# A minibinder on the face of a CSD domain-containing protein

The starting design is a 92-residue minibinder that lays two helices across the strands and loops of its target, a CSD domain-containing protein.

Target sequence: MKTGTVKFFNESKGYGFITDDLSKEDFFVHVTGLSGGQIQQNDKVEFDTQEGKKGVNAVNVKKV

Starting binder: MELIFEKGDLYFRAKLEEDGDEVTVELEFRFNGEELSFSATKSKSLIDELKNGVYQLMVDIYDLLIDEAPDEDIRKVFSIGKKITKELRELQ

In silico complex, binder last:
């Protein structure tokens, strides 16, 4: 379980980036990785990371 | 700094330069005849505008690469983009 800030989210394409609060690393997020409602720039979120074919993405993303 | 990844029909170049209070970012991407680019110079007080431009370009790049390029190549392109945004954050 990580916490972070949504740095960018393009709603029309369904992709964005979340910065992890601790590591300051950016993680790519796809709209299918949201576990609840929509997110937008500057939202505070909780999330997990998942290694997949295309890289490490943010998953189970929810606003806090 | 300048980072380049080139493999087959995929080309990605990312440049970040600091000159006093000015920061310049250049991103150039080509894949199978498609071309995307972003270039801007901003003062350090406006670095968020540079980061947002980089994020937007990376979203557009992912949209072109998904299901078209090998996983490893997409990871490398994104690692370069993430390094640029990390370096920009450190200049703030």
């Amino acid at each position: 379980m990580k916490t972070g800030t949504v740095k960018f989210f393009n709603e029309s394409k369904g992709y964005g980036f979340i910065t992890d609060d601790l590591s300051k690393e950016d993680f790519f997020v796809h709209v299918t990785g949201l576990s609840g409602g929509q997110i937008q720039q500057n939202d505070k979120v909780e999330f997990d990371t998942q290694e997949g074919k295309k890289g490490v993405n943010a998953v189970n993303v929810k606003k806090v | 700094m300048e980072l380049i990844f080139e493999k087959g029909d995929l080309y990605f170049r990312a440049k970040l330069e600091e000159d006093g209070d000015e920061v310049t970012v250049e991103l150039e991407f080509r894949f199978n005849g498609e071309e995307l680019s972003f270039s801007a110079t901003k003062s350090k007080s406006l670095i968020d505008e540079l980061k947002n431009g980089v994020y937007q370009l990376m979203v557009d790049i992912y949209d072109l690469l998904i299901d078209e390029a090998p996983d490893e190549d997409i990871r490398k392109v994104f690692s370069i983009g993430k390094k640029i945004t990390k370096e920009l954050r450190e200049l703030q």

The binder's Tyr55, Met58, Val59 and Tyr62 in helix 1, with Phe78 in helix 2, cover an aromatic patch formed by the target's Phe8, Tyr15, Phe17 and Phe28. Around it, polar binder residues meet the target's lysines and its acidic Glu25 and Asp26.

All structures and binding effects here come from computation, not experiment. Each variant mutates the best binder so far, called the template.

## Helix 2 and the charged rim

Binder Asp71 lies against target Lys53 and Lys54, forming a salt bridge with the latter. Is D71Y a good idea or a bad one for binding?

A bad idea: predicted binding drops, and the template stays. The variant has no reliable placement, so its contacts are unknown. A bulky ring may fit poorly beside this lysine-rich loop.

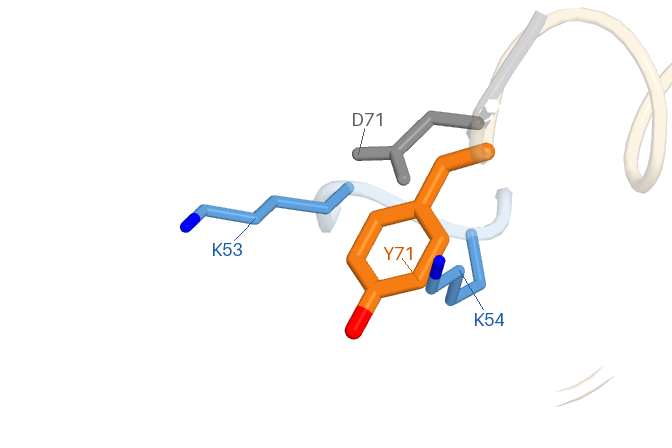
D71Y laid onto the template's pose near target Lys53 and Lys54, with the old side chain gray, the new one orange and target residues blue. Dashes in these pictures mark polar contacts in a single prediction; only those that persist from model to model count as bonds in the text.

Binder Arg89 pairs with target Asp26 and hydrogen-bonds to the backbone of Lys24. Would R89E be expected to raise or lower binding?

Lower it, most likely, so Arg89 remains. No trustworthy pose emerges, but glutamate would plausibly replace attraction to the target's Asp26 with repulsion.

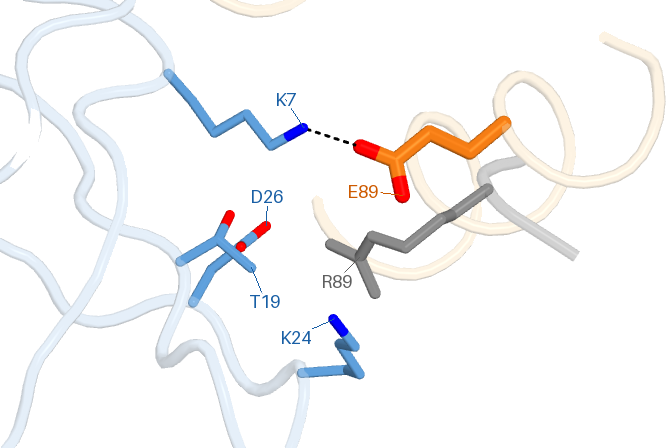
R89E with target Lys7, Thr19, Lys24 and Asp26.

## The aromatic patch and neighboring loops

Binder Ile66 in helix 1 and Ile74 in helix 2 both rest on target Lys54. How does a variant with I66K and I74V compare with the template?

It probably outperforms it, and becomes the new template. Lys66 reaches target Tyr15 and makes a backbone hydrogen bond with Lys54, which the smaller Val74 still touches. Binder Arg75 loses its bond to the backbone of target Gly52. The added contacts may explain the gain, but neither mutation can be credited alone.

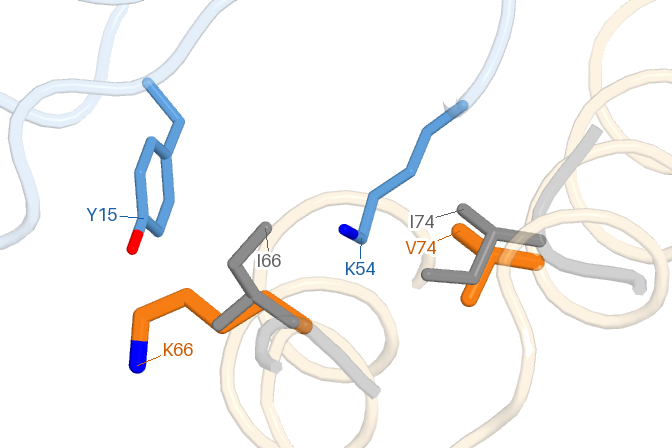
I66K and I74V with target Tyr15 and Lys54.

Binder Asp63 touches target Tyr15 and forms a salt bridge with Lys13, while binder Phe78 covers target Phe17 and Phe28. Does combining D63W and F78M favor binding or disfavor it?

It is predicted to disfavor it strongly, and the pair is dropped. The binder cannot be placed with confidence. Tryptophan removes a charge partner for target Lys13 and may crowd that loop, though this variant cannot separate the two effects.

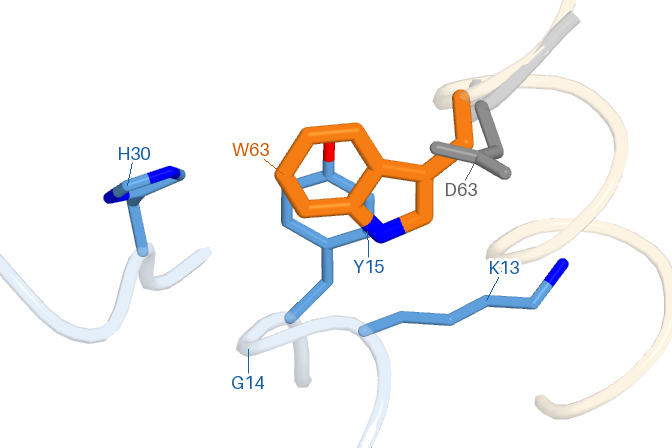
D63W laid onto the template's pose beside target Lys13, Gly14, Tyr15 and His30.

Binder Val59 sits among target Phe8, Lys13, Tyr15 and Phe17. Is it true that V59I would leave binding unaffected?

No, binding is predicted to drop, so the template is unchanged. Isoleucine touches the same residues, and binder Gln56 gains a hydrogen bond to target Asn10. However, binder Asp63 and Lys66 stop packing against target Tyr15, and Asp63 against Lys13 too. The extra carbon may shift how helix 1 settles.

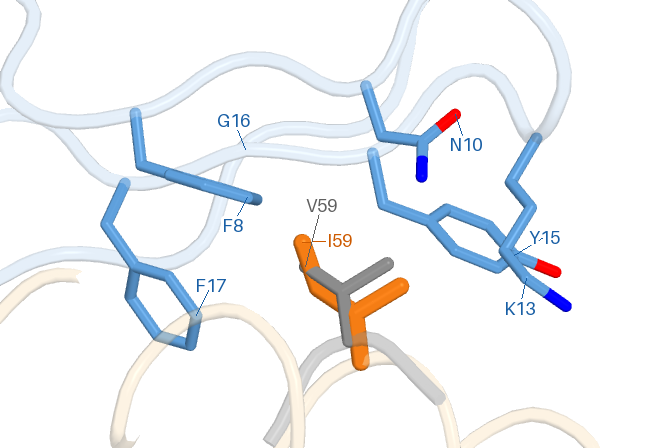
V59I among target Phe8, Asn10, Lys13, Tyr15 and Phe17.

## Along helix 2 and the end of helix 1

Binder Asp71 pairs with target Lys54, and binder Thr85 hydrogen-bonds to target Asp26. Are D71P and T85I together a good idea or a bad one?

Neither, really: predicted binding holds steady, and the template is retained. Pro71 touches only target Lys53, Ile85 merely grazes Asp26, and binder Lys66 leaves target Tyr15. The lost salt bridge and hydrogen bond seem dispensable here, although one mutation could be offsetting the other.

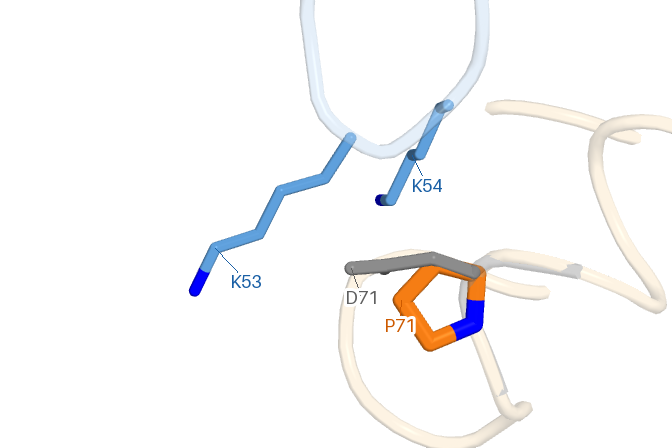
D71P beside target Lys53 and Lys54.

Binder Glu87, in helix 2, has no lasting contact with the target. Would E87R be expected to raise or lower binding?

Lower it, most likely, so Glu87 stays. Arginine finds no steady partner either, and the contacts do not explain the loss.

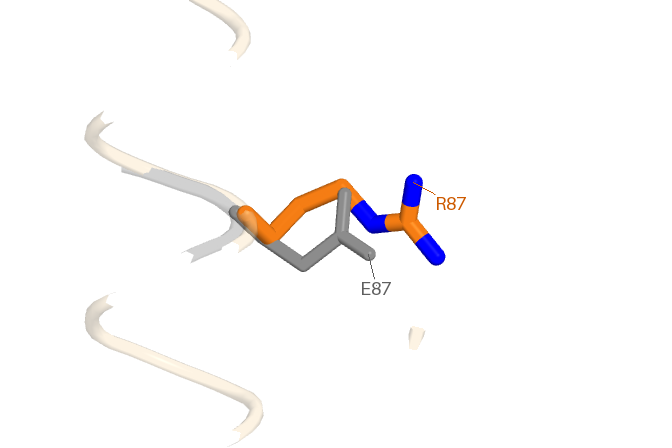
E87R, with no target residue close enough to draw.

Binder Lys66 meets target Tyr15 and Lys54, while binder Lys82 rests on target Asp26 and bonds to its backbone. How do K66L and K82R together affect the design?

It probably underperforms the template by a wide margin, and both lysines stay. There is no dependable pose to inspect. Leucine is shorter and uncharged, and arginine's broad tip may fit poorly near the target's Asp26, so either could be responsible.

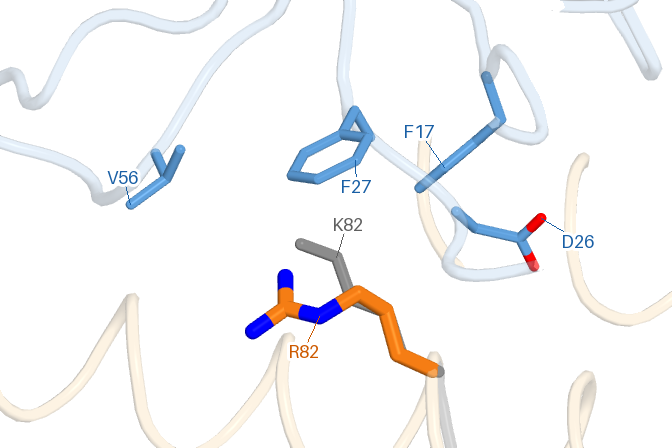
K82R with target Phe17, Asp26, Phe27 and Val56.

## The center and its flanking lysines

Binder Lys51, in helix 1, sits near the like-charged target Lys7, and binder Val59 lies on the aromatic patch. Does K51E with V59I favor binding or disfavor it?

The prediction favors it, and this variant becomes the template. Glu51 forms a salt bridge with target Lys7, while Ile59 keeps valine's partners. Binder Lys86 now pairs with target Glu25, although binder Asp63 and Lys66 lose their packing on target Tyr15, and Lys66 its bond to Lys54. Since V59I alone does worse on the same template, the gain points to K51E, probably because repulsion becomes attraction.

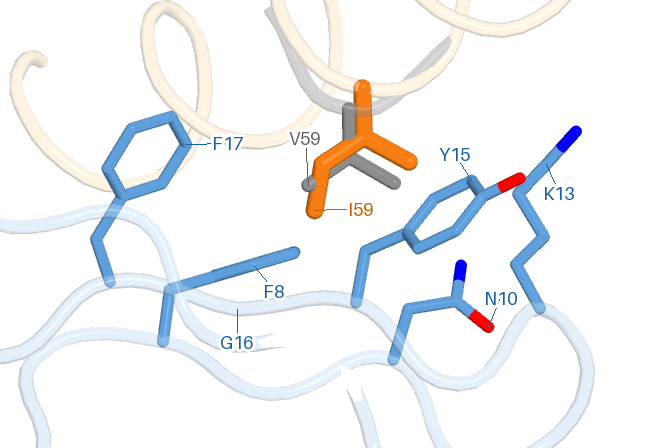
V59I surrounded by target Phe8, Asn10, Lys13, Tyr15 and Phe17.

Binder Asp71 still pairs with target Lys54, and binder Phe78 now touches only target Phe28. Would D71E with F78Y leave binding unaffected?

No, predicted binding falls sharply, and neither is kept. Glu71 touches target Lys53 but loses the salt bridge. Tyr78 contacts target Phe17 and Phe28 and hydrogen-bonds to the latter's backbone. Because the Pro71 variant tolerates losing that bridge, the cost of burying tyrosine's hydroxyl is a plausible cause, though the longer Glu71 may contribute.

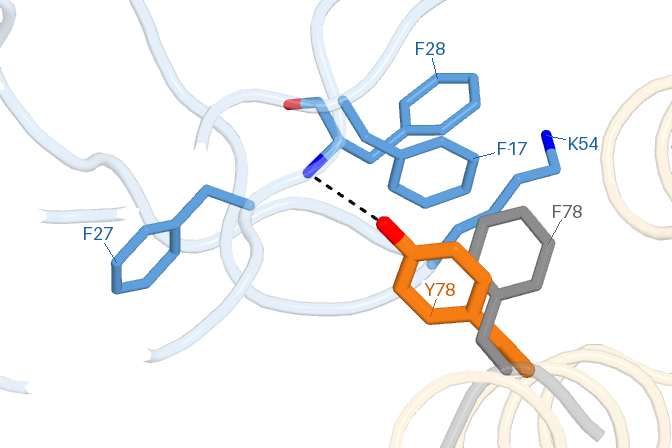
F78Y with target Phe17, Phe27, Phe28 and Lys54.

Binder Tyr55 lies against target Lys7, Phe8 and Phe17 and hydrogen-bonds to Asp26, while binder Ile59 covers target Phe8, Lys13, Tyr15 and Phe17. Is Y55F with I59R a good idea or a bad one?

A bad idea: computed binding is far weaker, and the template stands. No convincing placement is found. Phenylalanine lacks the hydroxyl to bond with target Asp26, and arginine brings a long, positive side chain close to target Lys13. Either or both could hurt.

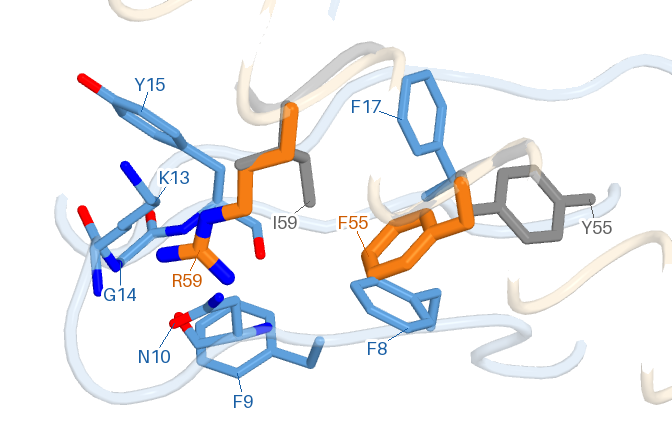
I59R and Y55F laid onto the template's pose near target Phe8, Lys13, Tyr15 and Phe17.

With binder Phe78 resting on target Phe28, would F78M alone be expected to raise or lower binding?

Raise it, most likely, and Met78 joins the template. It touches both target Phe17 and Phe28, suggesting that a flexible nonpolar chain fits these rings better than another ring does. Binder Asn52, Ile59 and Asp63 gain packing against target Phe8, Asn10 and Tyr15 respectively, while binder Lys82 loses its backbone bond to target Asp26. This casts suspicion on D63W in the earlier pairing, although the template has since changed.

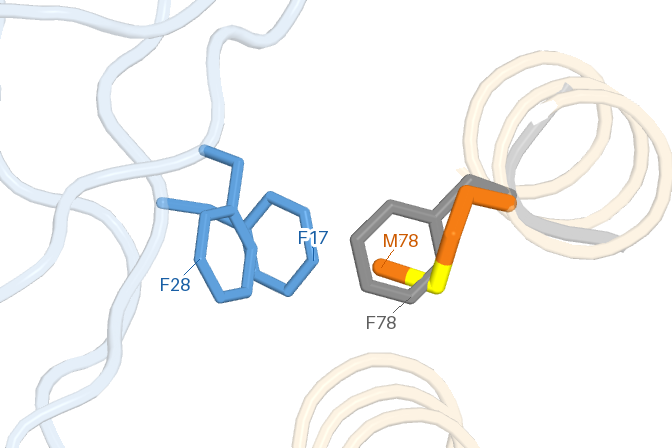
F78M against target Phe17 and Phe28.

## The periphery

Binder Asp48, in helix 1, only brushes target Lys7. How does D48E compare with the template?

It probably matches it, and is not carried forward. Glu48 skims target Gln41 and Asn42 instead. Neither acid appears engaged enough for its length to matter.

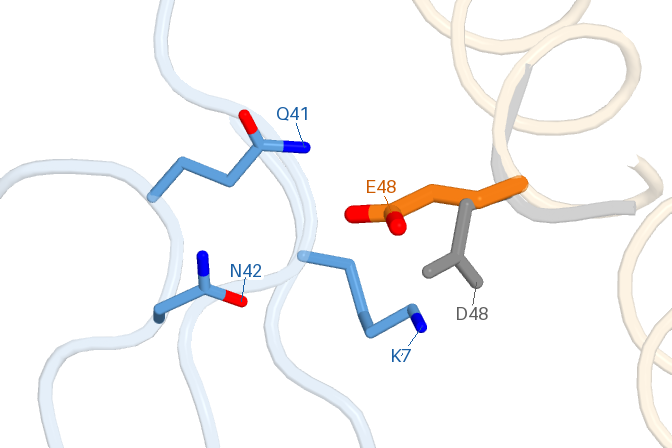
D48E near target Lys7, Gln41 and Asn42.

Binder Lys15, in strand 2, makes no consistent contact with the target. Does K15V favor binding or disfavor it?

Neither, the prediction suggests, so the template keeps Lys15. Valine also stays out of the interface, which probably explains the tolerance, even though binder Gln56 loses its hydrogen bond to target Asn10.

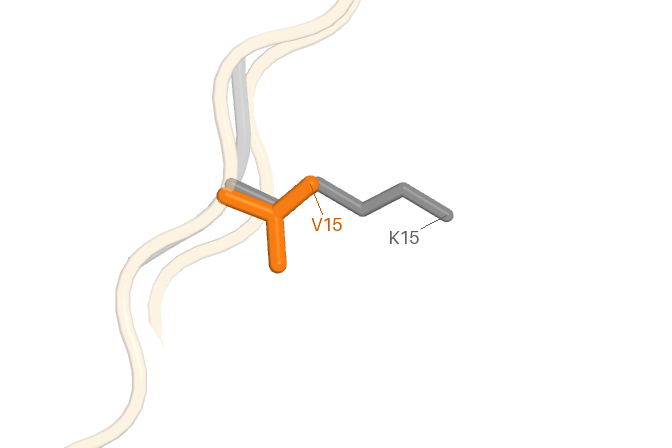
K15V, with no target residue near enough to show.

## Both ends of helix 2

Binder Thr85 hydrogen-bonds to target Asp26, and binder Lys86 forms a salt bridge with target Glu25. Is it true that T85Y with K86H would leave binding unaffected?

No, modelled binding drops steeply, and the pair is discarded. Tyr85 trades its hydrogen bond for contact with target Phe17, and His86 has no regular partner. In helix 1, Asn52 leaves target Phe8, Met58 leaves target Phe17, and Asp63 loses a hydrogen bond to target Tyr15. The large ring may displace that helix, but the missing salt bridge could matter too.

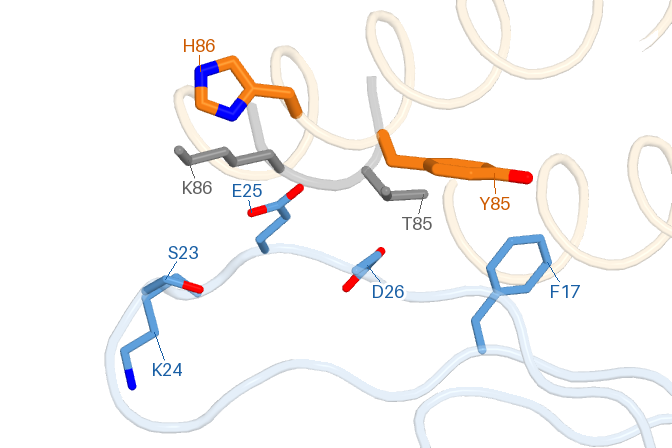
T85Y and K86H with target Phe17, Lys24, Glu25 and Asp26.

Binder Val74 leans on target Lys54. Is V74S a good idea or a bad one?

A bad idea: predicted binding is much weaker, so valine stays. Serine still touches target Lys54, but binder Ile59, Asp63 and Lys66 lose packing against target Phe17, Lys13 and Tyr15 respectively. A branched nonpolar side chain may be needed to support the lysine's hydrocarbon stem and keep the helices seated.

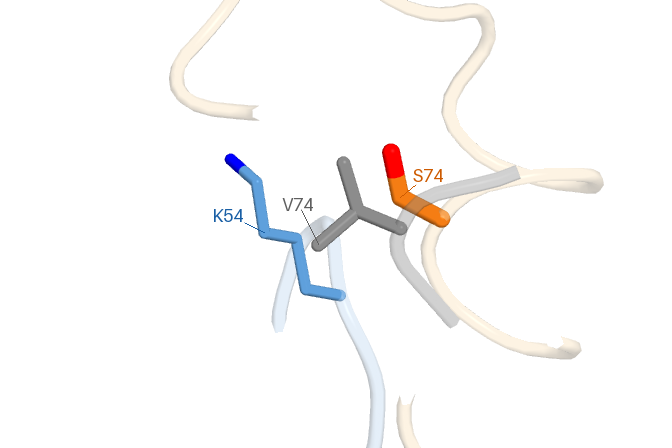
V74S beside target Lys54.

## The whole interface

The best design is the variant made by F78M alone, which carries K51E, V59I, I66K, I74V and F78M relative to the start. It is predicted to bind far better than the starting design, with a confidently modelled interface.

Final binder: MELIFEKGDLYFRAKLEEDGDEVTVELEFRFNGEELSFSATKSKSLIDELENGVYQLMIDIYDLLKDEAPDEDVRKVMSIGKKITKELRELQ

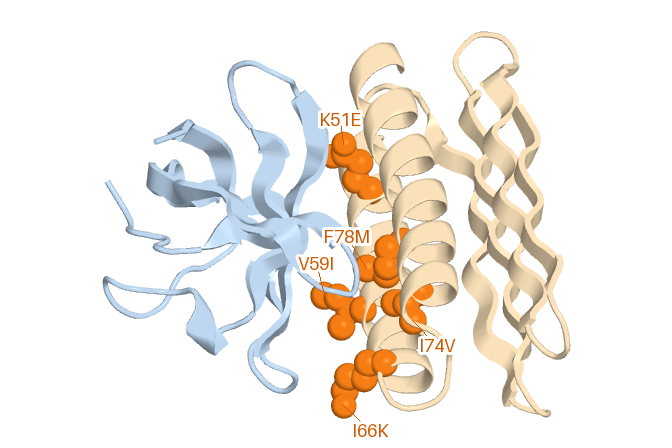
The final complex, with the target pale blue, the binder pale orange and side chains that differ from the start as orange spheres.

What does this target want from a binder?

The predictions favor a largely nonpolar cover for the target's Phe8, Tyr15, Phe17 and Phe28, supplied by binder Tyr55, Met58, Ile59, Tyr62 and Met78. Methionine does better than phenylalanine at 78. Position 59 takes a branched aliphatic residue, with no evidence that isoleucine improves on valine, and 74 needs similar character beside target Lys54.

Around this center, they favor complementary charges: binder Glu51 for target Lys7, Asp60 and Asp63 for target Lys13, Lys86 for target Glu25, and Arg89 for target Asp26. The evidence is clearest at 51 and 89, while the salt bridge at 71 appears negotiable.

They argue against lysine at 51, tyrosine at 71, serine at 74, glutamate at 89 and, for unclear reasons, arginine at 87. Tryptophan at 63, arginine at 59 or 82, and tyrosine at 78 or 85 also call for caution, although each appears only alongside another mutation that may share the blame.